# Substitutions in a nanobody designed against a YopX protein domain-containing protein

Target, a YopX protein domain-containing protein: MIKFRAWNKENESYLYDVQDTYDTNESCFGDFLLDNERYAVEQFTGLTDVNGKDIYEGDIVQYSDQFYEHSMGGVTDLETEYIGIVIKSNWSLGILINRISHTDAHINHYNAKEFVPFCEFDDPESDVLLKGNVHENPELLEEG

Starting nanobody (both chains numbered sequentially): EVQLVESGGGLVQAGGSLRLSCVASGITNRLEYMAWYRQPPGNERDWVATIILDVTLYADSVKGRFTVSRDNAKNTLYLQMNSLEPEDTATYYCWDYQSSIWGQGTLVTVSS

In silico complex, binder last:
């Protein structure tokens, strides 16, 4: 599904489904794209989070990465949690890792400032939790 | 073709200020996903600051001293550097996450 939302910088609010806009003060979708002083246009990723919420470019997400260690004593489940921002890089939507928010693993798959395309995750809709977005929740990107 | 050109580097005394510019051409996303990195002499590139949409993020070593901004009408990303220290000596690069390209860099030397 191809759809977009626009952050209105004047009203500090979102408009959804702006790809279908006709017969308004904005006229059409192209007007949202051209007026970068007023709007930030953000693309739907095609994915939903663990709770079924749509994930868009500009969203802040938590990604949970699981590890299994094998030893003579059995298998231990380990976890690393990341906070990241959904961005577009080289025509791919994915997560720009902001930081590790929790880990009990000895190694981590990803580092801060690394971009990971969604296609590299096995099942992103099971491991991604929507936390907010960069416009309304910028505090989520600061460490504590 | 996307190109980034940094400028504004030079020699400055400790405690001084510089403003770096990164002029972009060919970028269609209005500088939405940009960063500054630096490479100290003989070391690897280190992250300095990132701007994503309306949000700016900074490395701990530069918080409170450096400010990222952009001017979309001029396709220019800025790095305002205040209270410079000798440890800030490096070649500074701008980076575009969307196209995965680097600029050529601009040298900043902070003398004690």

All structures and binding effects described here were predicted, not measured.

## Trial 1. D54S and S99T

D54S in CDR2 and S99T in CDR3 together ranked level with the starting design, which remained the reference. S54 turned a glancing contact with target H135 into a hydrogen bond, without evident benefit. Position 99 only grazed target N90 with either side chain.

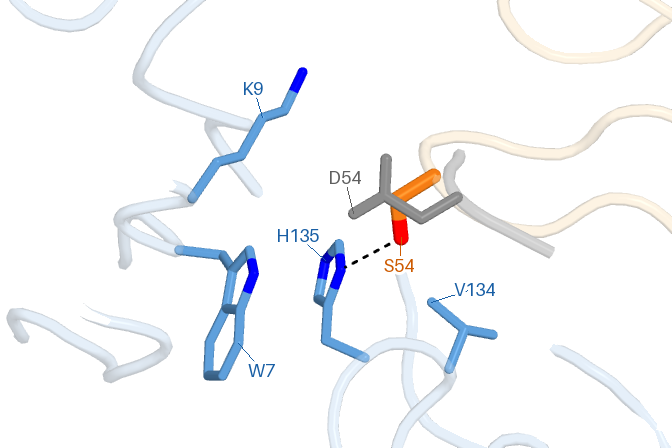
D54S (old side chain gray, new orange) with target W7, K9, V134 and H135 (blue). Here and below, any dashes link polar atoms that lie close in one sampled model; only those that persist from model to model count as bonds in the text.

## Trial 2. L57I

The CDR2 substitution L57I was computed to be neutral. Both isomers rested against target L141, suggesting that this hydrophobic contact tolerated different branching.

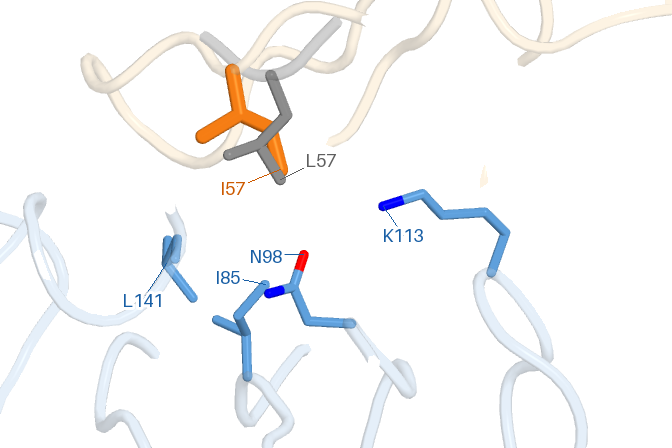
L57I with target I85, N98, K113 and L141.

## Trial 3. R30V and Y33S

Combining R30V and Y33S in CDR1 left the ranking essentially unchanged. V30 lost the arginine's contacts with target L33 and N36, while S33 gave up the hydrogen bond to target E57 and most contact with I87. New hydrogen bonds from CDR3 to the backbone of target N90 and W91 may have compensated.

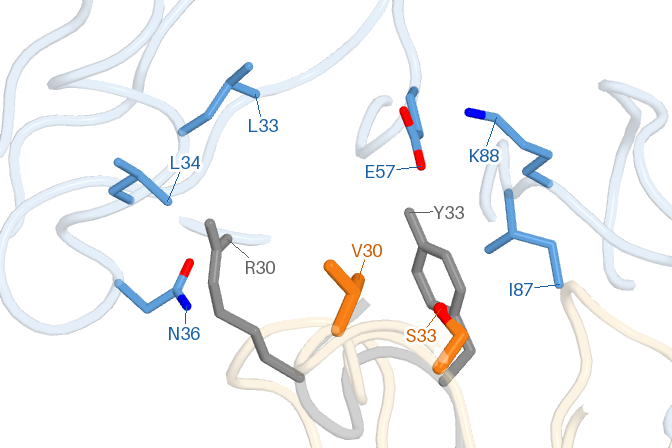
R30V and Y33S with target L33, N36, E57 and I87.

## Trial 4. Q98Y

Q98Y was expected neither to help nor to hurt. The tyrosine kept the main-chain hydrogen bond to target N90 and added packing against K88, but binder S100 lost its own bond to target N90.

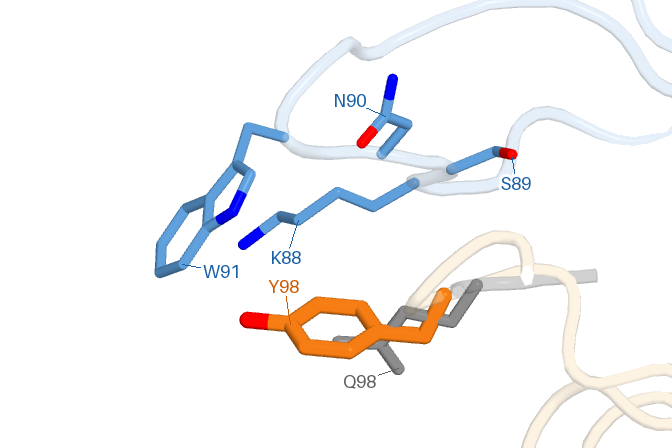
Q98Y with target K88, S89, N90 and W91.

## Trial 5. Y97R and Q98L

Y97R with Q98L was predicted to destabilize the complex severely, and the variant could not be placed reliably. In the reference, Y97 lay against target I87 and L96. A charge on this hydrophobic patch was a plausible cause, although Q98L may have contributed.

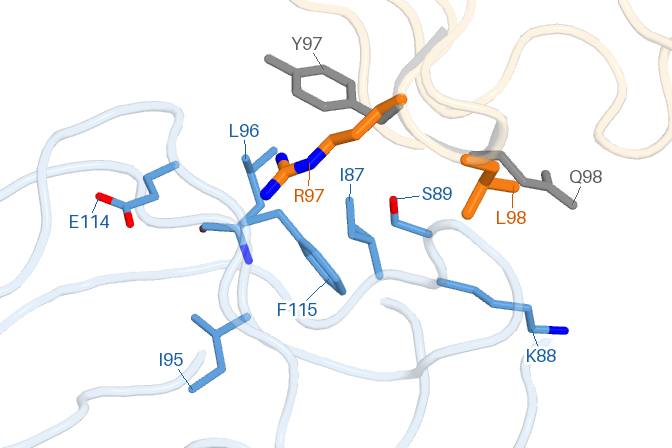
Y97R and Q98L, overlaid on the reference pose, with target I87, K88, S89 and L96.

## Trial 6. Y33F and Q98I

The variant carrying Y33F and Q98I ranked far lower, and its binding geometry was uncertain. Phenylalanine lacked the hydroxyl for bonding to target E57, but that bond had been dispensable in trial 3. The β-branched isoleucine might instead have disturbed backbone pairing with target N90, though neither substitution was isolated.

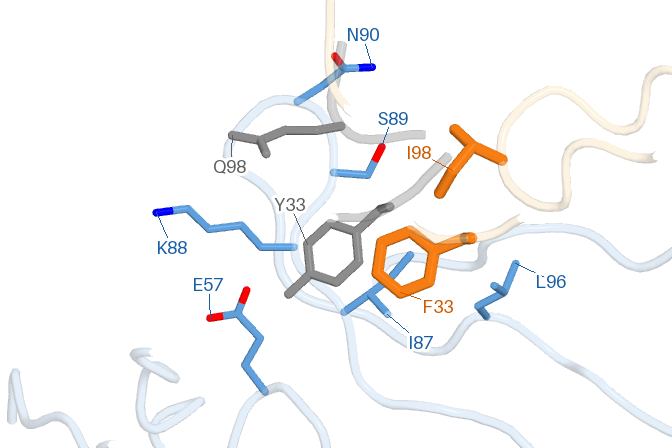
Y33F and Q98I with target E57, I87, K88 and N90.

## Trial 7. I52R

On its own, I52R in CDR2 was computed to be highly unfavorable, and no dependable arrangement of the complex emerged. I52 had contacted target I85 and L96, a nonpolar surface that probably could not accommodate a long, charged side chain.

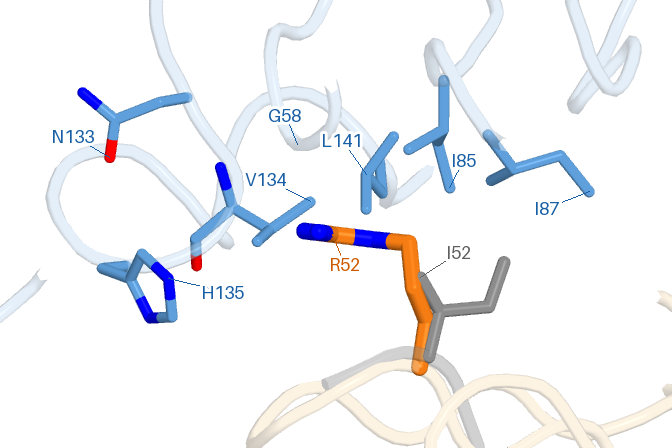
I52R, overlaid on the reference pose, with target I85, I87, V134 and L141.

## Trial 8. V55M and S100H

V55M with S100H was inferior by the score. M55 still touched target V134 but exchanged P138 for L141. H100 leaned against target N90 and hydrogen-bonded to S89, replacing the serine's bond to N90. These exchanges did not clearly explain the decline.

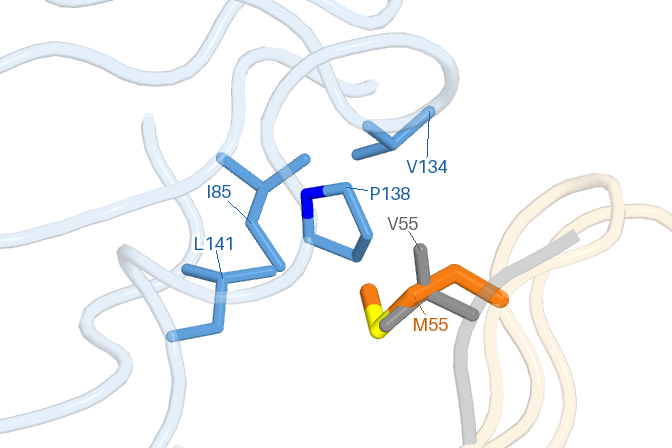
V55M with target I85, V134, P138 and L141.

## Trial 9. Y33P and V55R

Together, Y33P and V55R were expected to hurt binding. P33 retained contact with target I87 but not E57. R55 preserved the packing against target V134 and P138 and added a hydrogen bond to the V134 backbone. Either a constrained CDR1 or a charge beside nonpolar residues could have outweighed that gain.

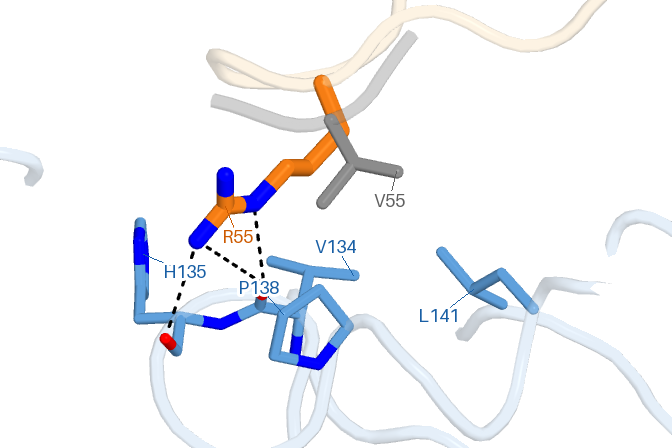
V55R with target V134, H135, P138 and L141.

## Trial 10. Y33G and Q98F

Y33G paired with Q98F ranked far below the reference, with no trustworthy placement on the target. Glycine removed the ring that had covered target E57 and I87. Since serine at position 33 and an aromatic at 98 had each been tolerated, added loop flexibility was one possible explanation.

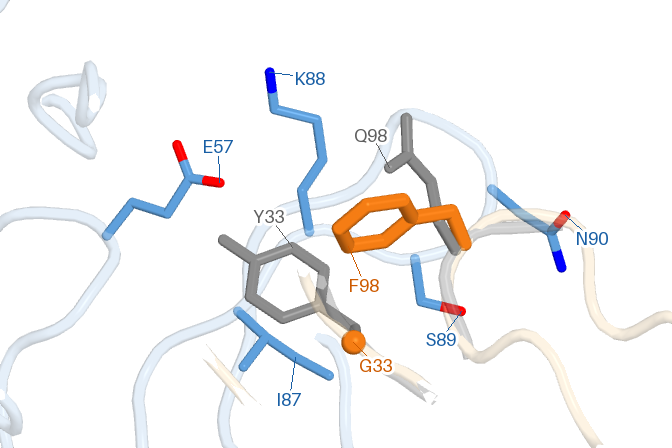
Y33G and Q98F, overlaid on the reference pose, with target E57, I87, K88 and N90.

## Trial 11. R30K and Y97W

No appreciable change was predicted for R30K with Y97W. K30 hydrogen-bonded to target N36 in place of the L33 backbone. W97 kept the tyrosine's contacts with target I87, S89 and L96 and also reached K113, E114 and F115. The larger ring thus fitted, but the pair brought no net advantage.

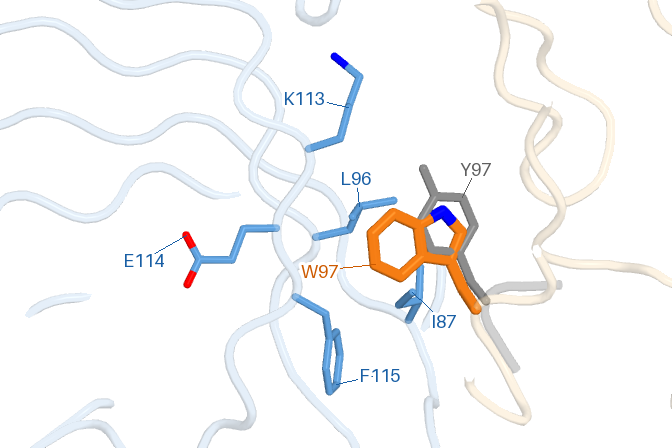
Y97W with target I87, L96, K113, E114 and F115.

## Trial 12. Y97V and S100A

Y97V and S100A were jointly computed to be unfavorable. V97 held on to target I87 and the backbone bond to S89 but no longer reached L96, and A100 lost the hydrogen bond to target N90. Either loss could have mattered.

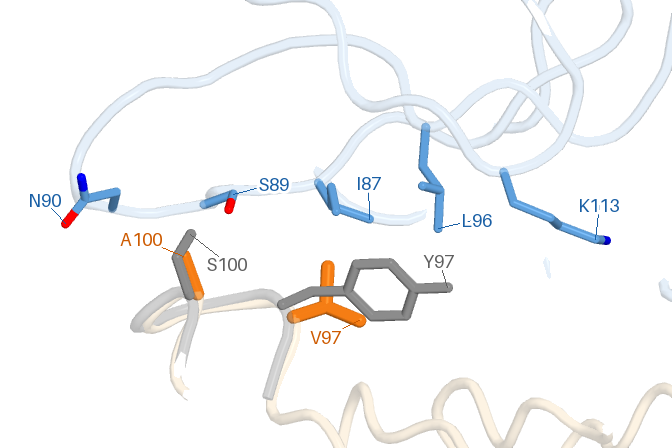
Y97V and S100A with target I87, S89, N90 and L96.

## Trial 13. S100P

S100P was predicted to stabilize the complex, and the variant became the reference. Proline packed against target N90, where serine had formed a hydrogen bond. Its ring may have held CDR3 in a suitable conformation, which the histidine and alanine tried earlier could not do in the same way.

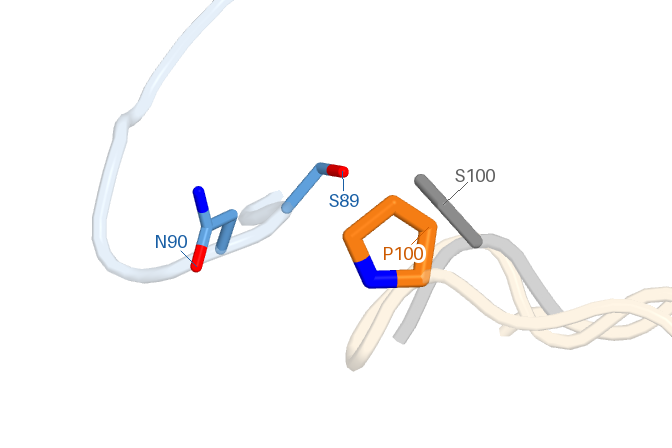
S100P with target S89 and N90.

## Trial 14. L53F and D54S

L53F with D54S was superior by the score, and both were carried forward. In the reference, L53 had touched target H135, whereas F53 also reached A40 and V134. S54 gave up a salt bridge that D54 had made there with target K9, and binder E32 no longer sat near the like-charged target E57. Broader aromatic packing was a likely contributor, given the neutral result with D54S in trial 1, but L53F was not tested alone.

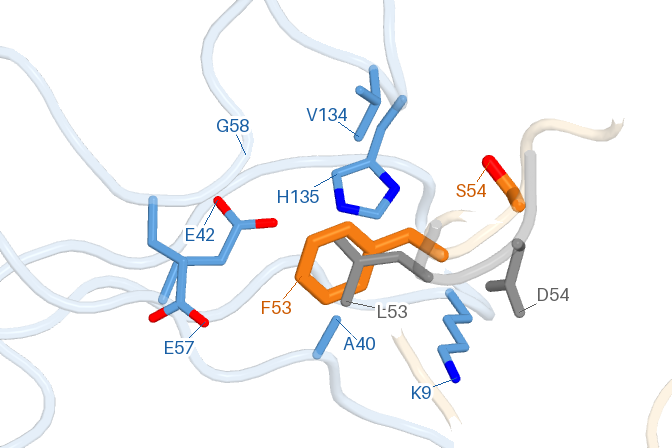
L53F and D54S with target K9, A40, V134 and H135.

## Trial 15. R30K

R30K alone made no appreciable difference to the ranking and was not retained. Lysine lay against target N36 as arginine had, conserving both the contact and the positive charge.

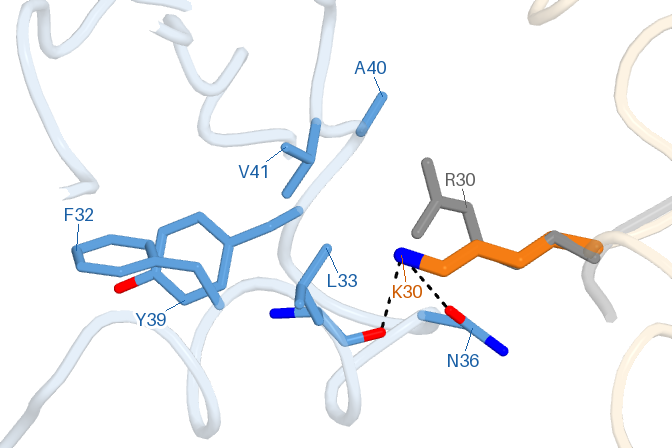
R30K with target L33, N36, A40 and V41.

## Trial 16. I52A and Q98D

The combination of I52A and Q98D ranked higher and became the reference. A52 only skimmed target I85, and D98 kept the main-chain bond to target N90. Binder F53 shifted from target A40 to E57 and G58, binder Y33 gained a bond to the target K88 backbone, and binder L57 left target L141. Alanine may have let the neighboring rings settle, or aspartate may have complemented the charge of target K88; the two effects were not separated.

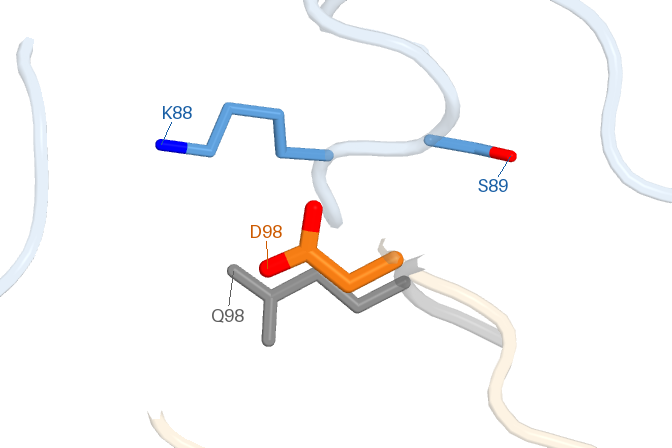
Q98D with target K88 and S89.

## Trial 17. R30H and P100M

R30H plus P100M was predicted to destabilize the complex. In this reference, R30 formed a salt bridge with target E57 and a hydrogen bond to the V41 backbone, whereas H30 bonded only to target N36. M100 still contacted target N90 but lacked proline's rigidity. Both changes may have been costly.

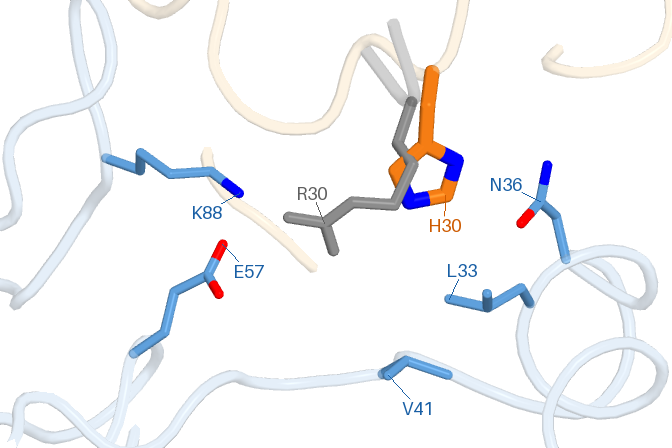
R30H with target N36, V41 and E57.

## Trial 18. R30F and Y33E

R30F with Y33E was markedly inferior by the score. F30 lost both polar interactions of the arginine and merely brushed target L33. E33 kept contact with target I87 but brought a negative charge beside E57, so attraction to that glutamate probably gave way to repulsion. Binder Y97 also lost contact with target L96.

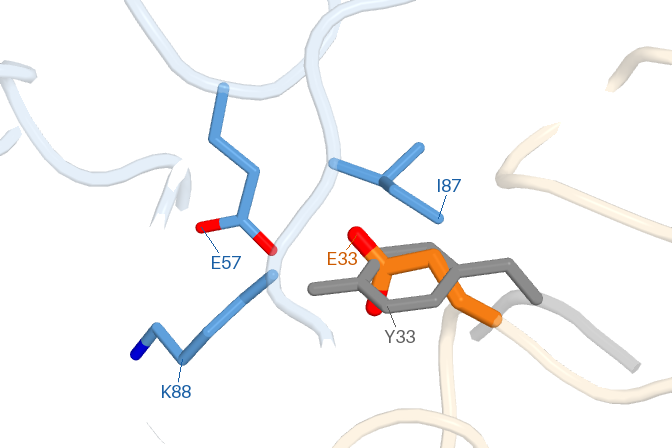
Y33E with target E57, I87 and K88.

## Final design and preferences of the target

The best design, from trial 16, carried I52A, L53F, D54S, Q98D and S100P. It ranked far higher than the starting nanobody, and its interface was predicted with confidence.

Final sequence: EVQLVESGGGLVQAGGSLRLSCVASGITNRLEYMAWYRQPPGNERDWVATIAFSVTLYADSVKGRFTVSRDNAKNTLYLQMNSLEPEDTATYYCWDYDSPIWGQGTLVTVSS

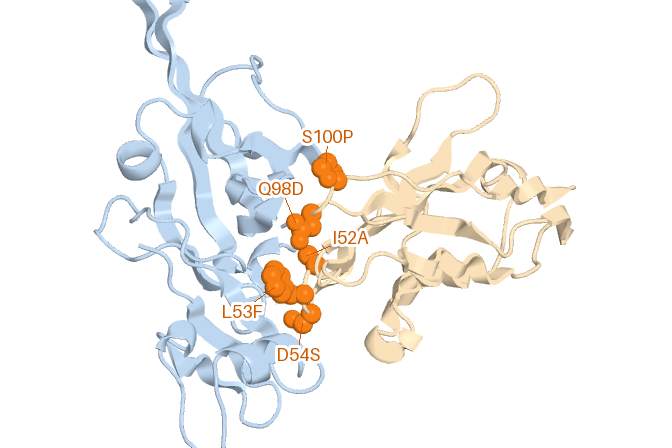
The final complex, with the target pale blue, the binder pale orange and side chains differing from the start as orange spheres.

The predictions favored a binder that covered the target's nonpolar patches with aromatic and aliphatic side chains: F53 against target V134 and H135, V55 against target V134, P138 and L141, and tyrosine (or tryptophan) at 97 over target I87 and L96. Target E57 was met by a positive R30 and a hydrogen-bonding Y33, although that pair had been replaceable in the starting design. CDR3 bonded through its backbone to target S89 and N90, and proline at 100 was the only gain traced to a single substitution. A small residue at 52 and aspartate at 98 were favored together.

The predictions argued most directly against arginine at binder position 52. With less certainty, because they arose in pairs, they also disfavored arginine at 55 or 97, a short side chain at 97, leucine or isoleucine at 98, and glycine, proline or an acid at 33. Additional contacts alone did not reliably improve predicted binding.